The target is a MerR-type helix-turn-helix protein from Lactobacillaceae, possibly just one domain of it. Its binding site is almost entirely helical and mixes aromatic and aliphatic side chains with polar and charged ones.

Target sequence: MTTYKIGEVTKITHLSADTIRFYEKKDLCKIKRDSNGQRIFDENDLEWLYFIQQLKAVKMELNQIKEYGKLKRVGTKTLPQRIDFLYQHQAKLIAQQKNLAEIIKKMEEKIKKTKKKMT

The starting design is a 92-residue minibinder that meets the site mainly through its third helix.

Starting sequence: SSVLEKMAELAKYPQLYGKKFTDDEKKKLVKEYKKLYGKAIKEQTKEVKKMQKKVEKSGGSEKDKEKLEIYLMWLQIIQARKPQQMQAIKNN

Computed backbone of the complex, before any changes:
Amino acid sequence: MTTYKIGEVTKITHLSADTIRFYEKKDLCKIKRDSNGQRIFDENDLEWLYFIQQLKAVKMELNQIKEYGKLKRVGTKTLPQRIDFLYQHQAKLIAQQKNLAEIIKKMEEKIKKTKKKMT
Amino acid sequence: SSVLEKMAELAKYPQLYGKKFTDDEKKKLVKEYKKLYGKAIKEQTKEVKKMQKKVEKSGGSEKDKEKLEIYLMWLQIIQARKPQQMQAIKNN
Repeated sequence: MTTYKIGEVTKITHLSADTIRFYEKKDLCKIKRDSNGQRIFDENDLEWLYFIQQLKAVKMELNQIKEYGKLKRVGTKTLPQRIDFLYQHQAKLIAQQKNLAEIIKKMEEKIKKTKKKMT
Repeated sequence: SSVLEKMAELAKYPQLYGKKFTDDEKKKLVKEYKKLYGKAIKEQTKEVKKMQKKVEKSGGSEKDKEKLEIYLMWLQIIQARKPQQMQAIKNN
């Protein structure tokens, strides 16, 4: 089983060591330590770190990422819960996109009205 | 290539290439990336639906549920990154 030290992980993931430590501090990931106290990462940790970066970049709330991570660390028996969580989040994203589209439409109509009055 | 590899390529930020783009280049890139994300969302949605039906028919084997989780995660990432990719190009 291949393991990595934090210096290798920063090169692979392009995450700073401080960012990785911050994720661990916020319980977004749980990283094992060797007998010398040094962090050791496996391939699943690297994949999860990449996903955290993607989810955080799209402004998913830290509590949601934390909850998903807890379920994922339990293993395959939480798969139904994790799938349901993803479906709920997808519905939220779709609703947010619809709401934004409606707001923009209303703003465009107001701008048209203002331009018409200025002529 | 795998779905993961394809989506990783689509998710790359223009600022990671170290190049500064003109306003005309940014406008063209926004149009091109909108098209690519629209295609990727449509294709991934189709794959999620196919996998969802397979899970329902099979009584939900652990292997099939694991695939559905991965496909659904990537669909969400693609959907959420589209507006951020557009903004990253504009802010270049």

Every structure and outcome here is computed, and no affinity has been measured. Each variant makes swaps in the binder and is compared with the template, the best design so far.

## Variant 1

Q: Do Glu69 to Gly and Leu75 to Met increase predicted binding, decrease it, or leave it unchanged?

A: They decrease it, and no reliable pose emerges. Binder Glu69 hydrogen-bonds to target Tyr68, rests against Leu79 and forms a salt bridge with Arg82. Glycine can do none of this and favors helices poorly. It is the likelier cause, since binder Leu75 only grazes target Gln90.

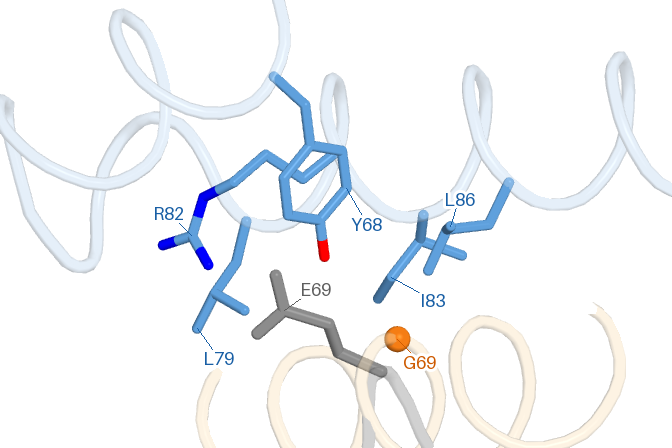
Glu69 to Gly overlaid on the template pose near target Tyr68 and Arg82, with the old side chain gray, the new orange and target residues blue. The close-ups each come from a single predicted structure, whose polar contacts are dashed; the text counts only contacts that most of the models share.

## Variant 2

Q: Is the variant with Leu68 to Ala and Gln84 to Thr expected to bind worse?

A: Yes, worse, with its placement uncertain. Binder Leu68 leans on target Ile83, and binder Gln84 hydrogen-bonds to the backbone of target Ala57. Both replacements are shorter and may not reach.

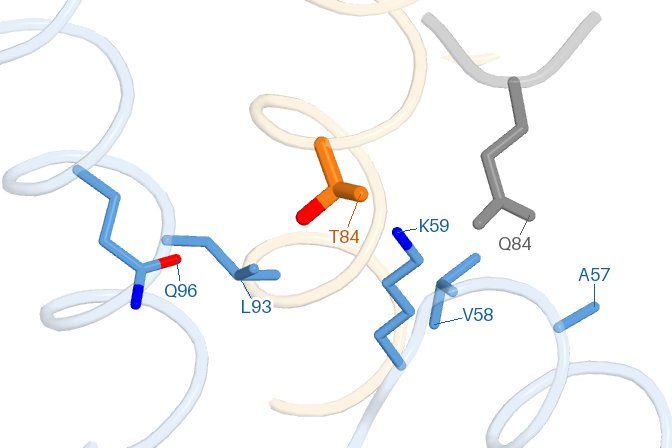
Gln84 to Thr overlaid on the template pose near target Ala57 and Val58.

## Variant 3

Q: Do Lys65 to Gln and Gln76 to Glu weaken or strengthen the modelled grip?

A: They strengthen it, and this becomes the template. Binder Gln65 keeps lysine's contact with target Ile83 and adds Leu79. Binder Glu76 stays against target Leu86 and Gln90, but loses glutamine's His89 contact and hydrogen bond to the Leu86 backbone. Binder Gln79 and Pro83 now engage target Gln97. Those added contacts may explain the gain, though neither swap can be credited alone.

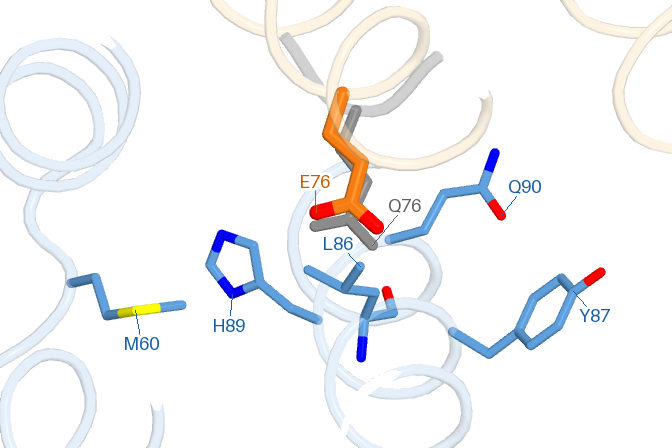
Gln76 to Glu beside target Leu86, His89 and Gln90.

## Variant 4

Q: How would you classify the predicted effect of Leu4 to Lys and Glu76 to His on binding?

A: Decreased. Binder position 4 trades packing on target Leu46 for a salt bridge with Glu47. Binder His76 adds hydrogen bonds to target His89 and the Gln90 backbone, but the binder's contacts with target Gln97 disappear. The new polar bonds apparently do not repay what is lost.

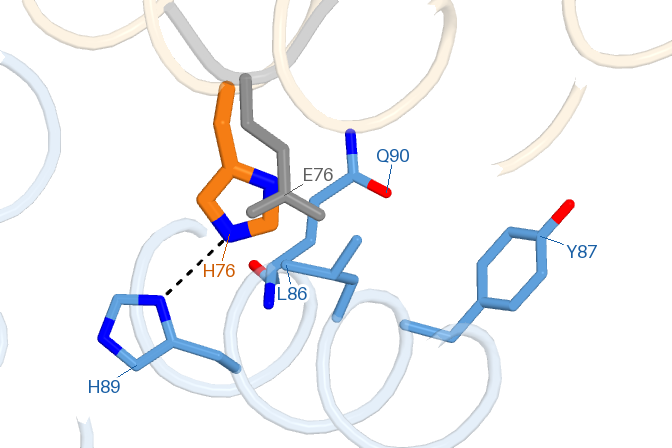
Glu76 to His beside target Leu86, His89 and Gln90.

## Variant 5

Q: Are Val3 to Arg and Gln52 to Trp predicted to make binding worse?

A: Yes, far worse, and the model finds no dependable pose. Binder Val3 has no stable contact, while Gln52, on the second helix, hydrogen-bonds to target Tyr87. A bulky indole may not preserve that bond, though the new arginine could also be responsible.

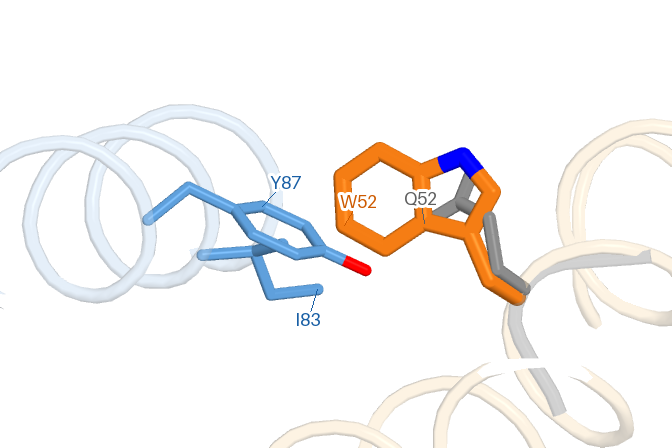
Gln52 to Trp overlaid on the template pose near target Ile83 and Tyr87.

## Variant 6

Q: Would Glu66 to Ser and Leu68 to Met loosen or tighten the computed grip?

A: They loosen it greatly, leaving the placement unresolved. Binder Glu66 lies against target Leu79, and binder Leu68 against target Ile83. Serine offers little packing surface, and flexible methionine may fit this greasy patch less well than branched leucine.

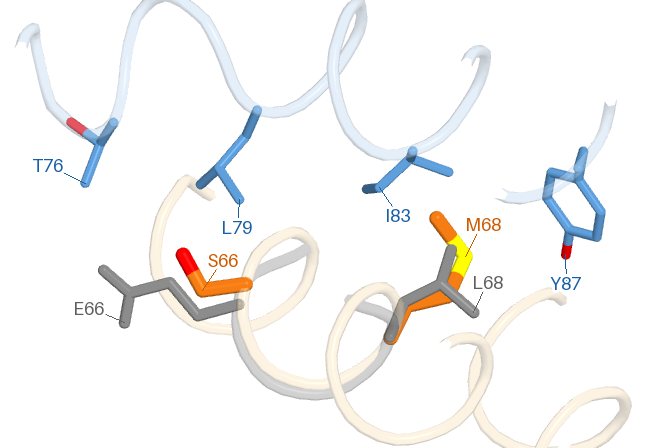
Glu66 to Ser and Leu68 to Met overlaid on the template pose near target Leu79 and Ile83.

## Variant 7

Q: With Glu62 to Ser and Ala80 to Trp, is predicted binding increased, decreased or unchanged?

A: Sharply decreased, with no trustworthy pose. Binder Glu62 hydrogen-bonds to target Thr76, which serine may be too short to reach. Binder Ala80 sits against target Leu93, where tryptophan may crowd the helices apart.

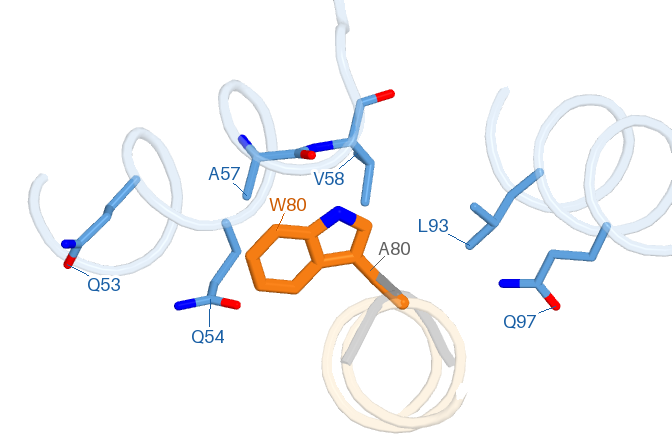
Ala80 to Trp overlaid on the template pose near target Gln54, Val58 and Leu93.

## Variant 8

Q: Should we expect worse binding from Glu66 to Arg and Leu72 to Met?

A: Yes, much worse, and the binder cannot be placed with confidence. Binder Glu66 contacts target Leu79, and arginine there could be repelled by the target's nearby Arg82. Binder Leu72 nestles against target Leu86 and Tyr87, a fit that methionine may not reproduce.

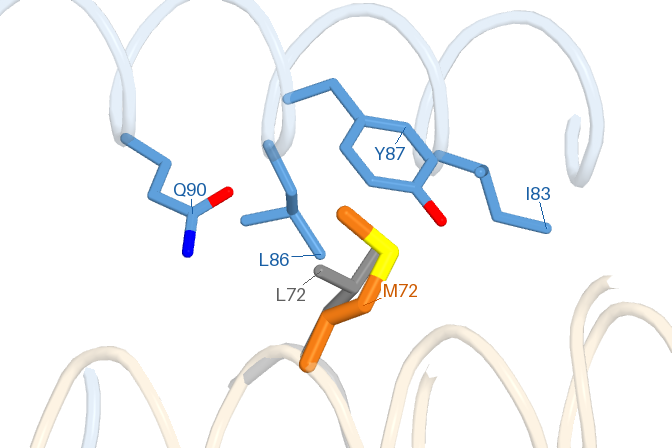
Leu72 to Met overlaid on the template pose near target Leu86 and Tyr87.

## Variant 9

Q: Do Val3 to Arg and Gln52 to Val weaken or strengthen the predicted hold?

A: They weaken it greatly, with no convincing pose. Valine cannot make the hydrogen bond from binder Gln52 to target Tyr87. However, both variants at position 52 also carry Arg3, so the loss of that bond is never tested alone.

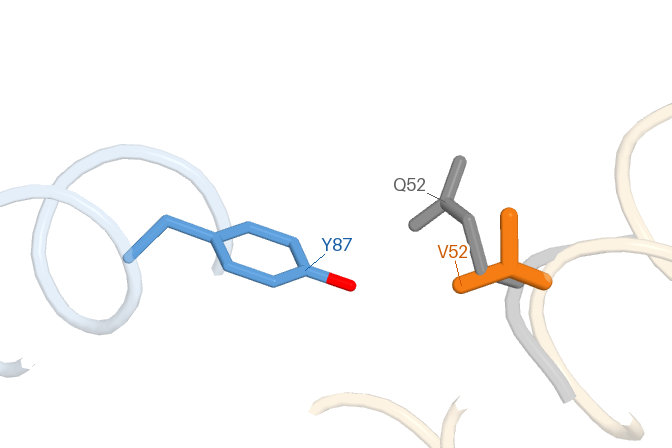
Gln52 to Val overlaid on the template pose near target Tyr87.

## Variant 10

Q: How is the effect of Leu4 to Lys and Glu69 to Gln on modelled binding classified?

A: Greatly decreased, and the pose is uncertain. Binder Leu4, which touches target Leu46, has already become lysine in variant 4 without loss of the pose. Suspicion therefore falls on binder Gln69, which keeps glutamate's shape but lacks the charge to pair with target Arg82.

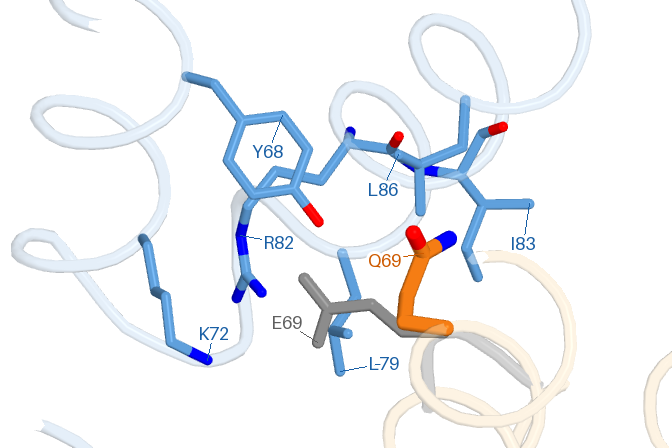
Glu69 to Gln overlaid on the template pose near target Tyr68 and Arg82.

## Variant 11

Q: Is the variant with Met7 to His and Leu72 to Phe predicted to bind worse?

A: Yes, far worse, with no reliable placement. Binder Met7 has no persistent target contact, whereas binder Leu72 lies against target Leu86 and Tyr87. With both methionine and phenylalanine faring poorly, this spot may prefer leucine's particular shape, although each comes with another swap.

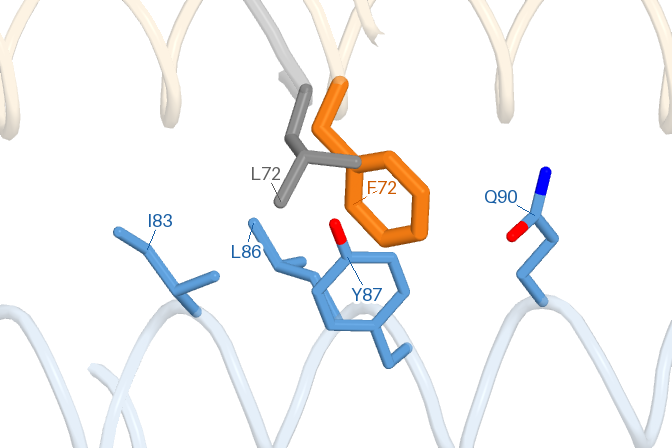
Leu72 to Phe beside target Leu86 and Tyr87.

## Variant 12

Q: Is the computed grip weaker or stronger with Glu62 to Asn and Met73 to Phe?

A: Much weaker, and no pose is well supported. Asparagine, like serine, may fall short of the bond from binder Glu62 to target Thr76. Binder Met73 fits against target Phe51 and Leu86, where a rigid ring may adapt less easily.

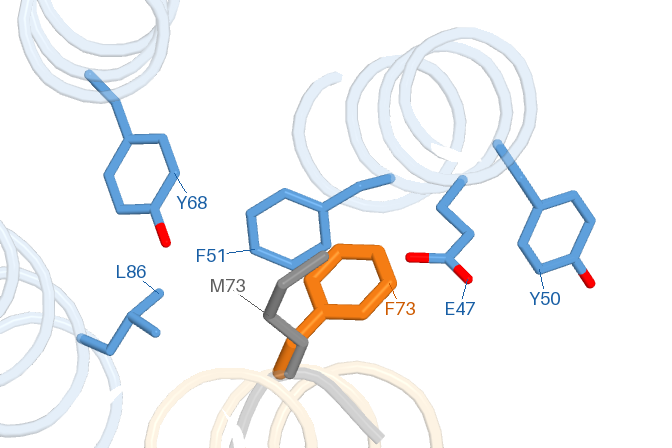
Met73 to Phe overlaid on the template pose near target Phe51 and Leu86.

## Variant 13

Q: Do Val3 to Ile and Pro83 to Ile increase predicted binding, decrease it, or leave it unchanged?

A: They increase it greatly, and this becomes the template. Binder Ile3 reaches target Glu43 and Glu47, where valine has no lasting contact. Binder Ile83 keeps proline's contact with target Gln97 and adds Val58 and Leu93. Removing proline also restores a backbone NH, which may steady the third helix.

Elsewhere, binder Met7 meets target Ile12, binder Asp23 meets target Ile111, and binder Asp24 pairs with target Lys115, while binder Gln79 loses its hydrogen bonds. The broader interface probably explains the gain, but the swaps' shares are unknown.

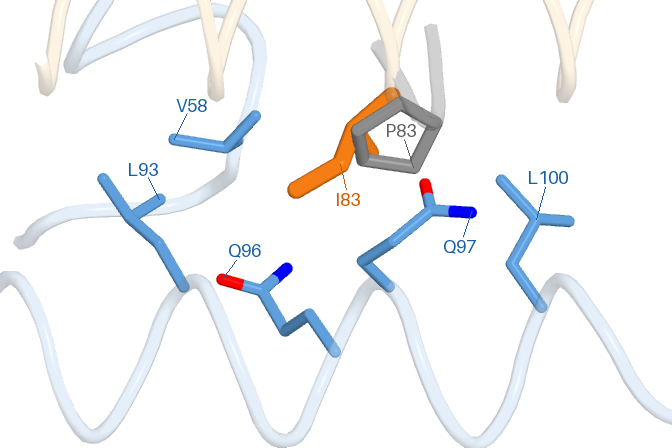
Pro83 to Ile near target Val58, Leu93 and Gln97, with the old binder overlaid on the new pose.

## Variant 14

Q: Are Asp24 to Leu and Val48 to Phe expected to give worse binding?

A: Yes, worse. Binder Leu24 gives up the salt bridge with target Lys115. Binder Phe48 rests on target Tyr87, which valine only brushes, and binder Lys34 and Ala80 gain contacts with target Glu108 and Leu93, respectively. The lost bridge and reduced packing by binder Ile3 and Gln65 seem to outweigh these gains.

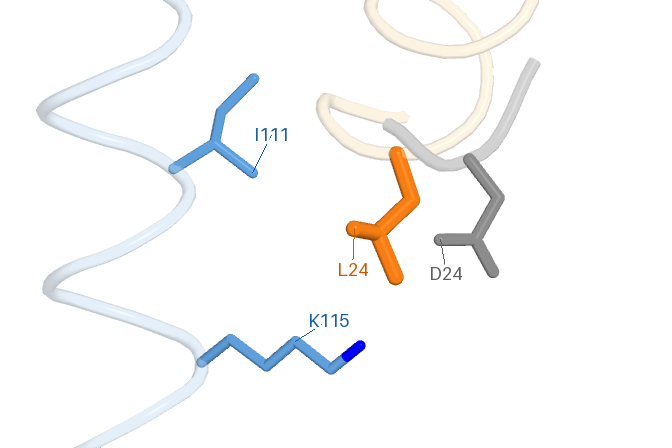
Asp24 to Leu beside target Ile111 and Lys115.

## Variant 15

Q: Do Leu75 to His and Glu76 to Pro weaken or strengthen the modelled grip?

A: They weaken it severely, leaving no credible pose. Binder Leu75 hardly meets the target, but binder Glu76 now packs along target Leu86, His89, Gln90 and Leu93, hydrogen-bonding to His89 and the Gln90 backbone. Proline cannot supply those bonds and probably kinks the helix.

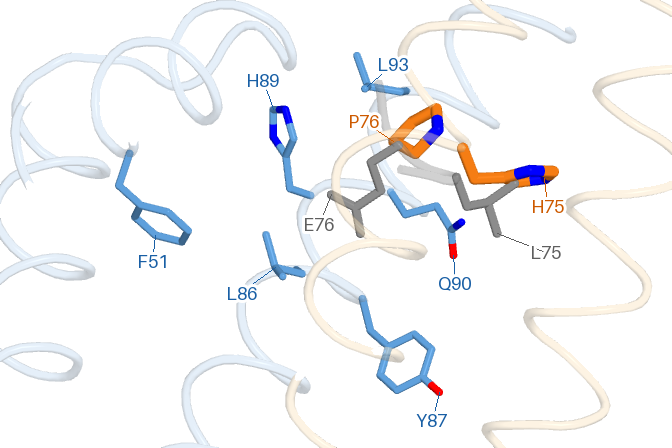
Glu76 to Pro and Leu75 to His beside target Leu86, His89 and Gln90.

## Variant 16

Q: How would you classify the predicted effect of Ile70 to Tyr and Ile77 to Arg?

A: Binding is greatly decreased, and the placement is doubtful. Binder Ile70 only skims target Glu47, while binder Ile77 sits against target Tyr50, Phe51 and Gln54. Burying a long, charged arginine in that largely aromatic patch is plausibly the greater cost.

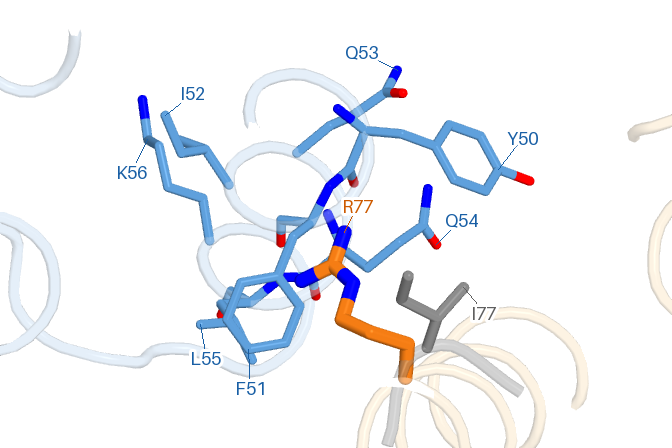
Ile77 to Arg overlaid on the template pose near target Tyr50, Phe51 and Gln54.

## Variant 17

Q: Will Lys27 to Leu and Glu69 to Lys make computed binding worse?

A: Yes, far worse, without a dependable pose. Binder Lys27 touches target Ile111 close to the like-charged Lys115, so leucine looks chemically reasonable. Binder Lys69, however, would face target Arg82 with a positive charge. The glycine, glutamine and lysine variants all point to a need for an acid here.

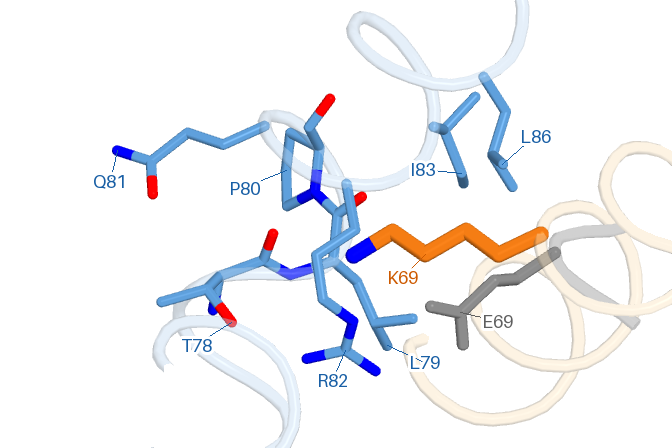
Glu69 to Lys overlaid on the template pose near target Leu79 and Arg82.

## Variant 18

Q: Do Ser1 to Asp and Lys26 to Arg loosen or tighten the predicted hold?

A: Neither, it is essentially unchanged, and the template stays. Binder position 1 loses only a faint contact with target Glu43. Binder Arg26 lies on target Met107 as lysine does, presumably through a similar hydrocarbon stem. Binder Lys27 no longer sits close to target Lys115, with no evident benefit.

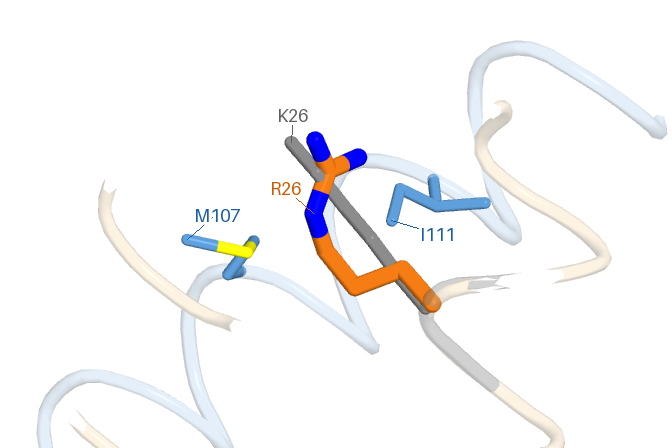
Lys26 to Arg beside target Met107 and Ile111.

## Variant 19

Q: With Leu10 to Phe and Leu75 to Ile, is modelled binding increased, decreased or unchanged?

A: About unchanged, so the template stays. Binder Phe10 only brushes target Tyr50, where leucine packs, and position 75 remains marginal beside target Gln90. Binder Lys34 gains a salt bridge with target Glu108 while binder Met86 leaves target Ile104, changes that may roughly cancel.

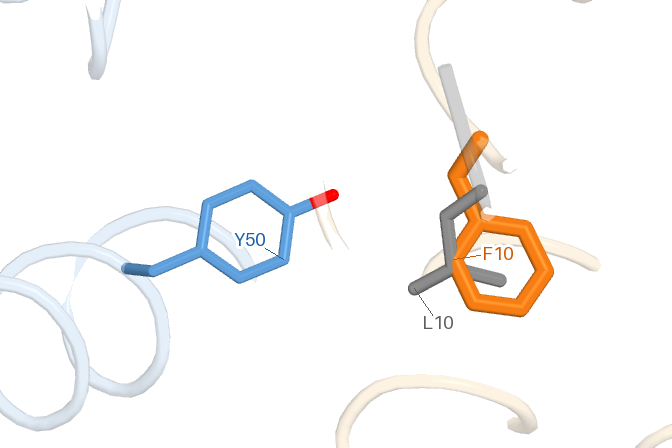
Leu10 to Phe beside target Tyr50.

## What this target wants

The best design is variant 13, carrying Val3 to Ile, Lys65 to Gln, Gln76 to Glu and Pro83 to Ile. It is predicted to bind far better than the start, with a confidently modelled interface.

Final sequence: SSILEKMAELAKYPQLYGKKFTDDEKKKLVKEYKKLYGKAIKEQTKEVKKMQKKVEKSGGSEKDQEKLEIYLMWLEIIQARKIQQMQAIKNN

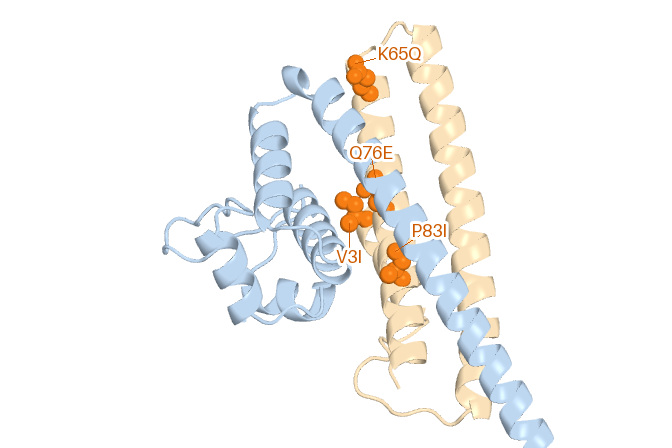
The final complex, with the target pale blue, the binder pale orange and side chains that differ from the start as orange spheres.

Because swaps come in pairs, preferences at single positions are inferences. The predictions favor an unbroken third helix with a well-fitted nonpolar face. Binder Leu68 and Leu72 cover target Ile83, Leu86 and Tyr87, binder Met73 and Ile77 meet target Phe51, and binder Ile83 reaches target Val58 and Leu93. Binder Ala80 seems best kept small.

Around that face, they favor acids: binder Glu69 for target Arg82, Glu62 for target Thr76, Glu76 for target His89 and Asp24 for target Lys115. The favored design also has binder Gln52 bonding to target Tyr87, Gln65 lying on target Leu79, and Ile3 extending the interface to target Glu43 and Glu47.

The predictions disfavor removing or reversing the charge at binder position 69, placing proline in the contact helix, and forcing large rings or arginine into the packed center. Peripheral binder positions 1, 10, 26 and 75 tolerate some swaps, with no predicted gain.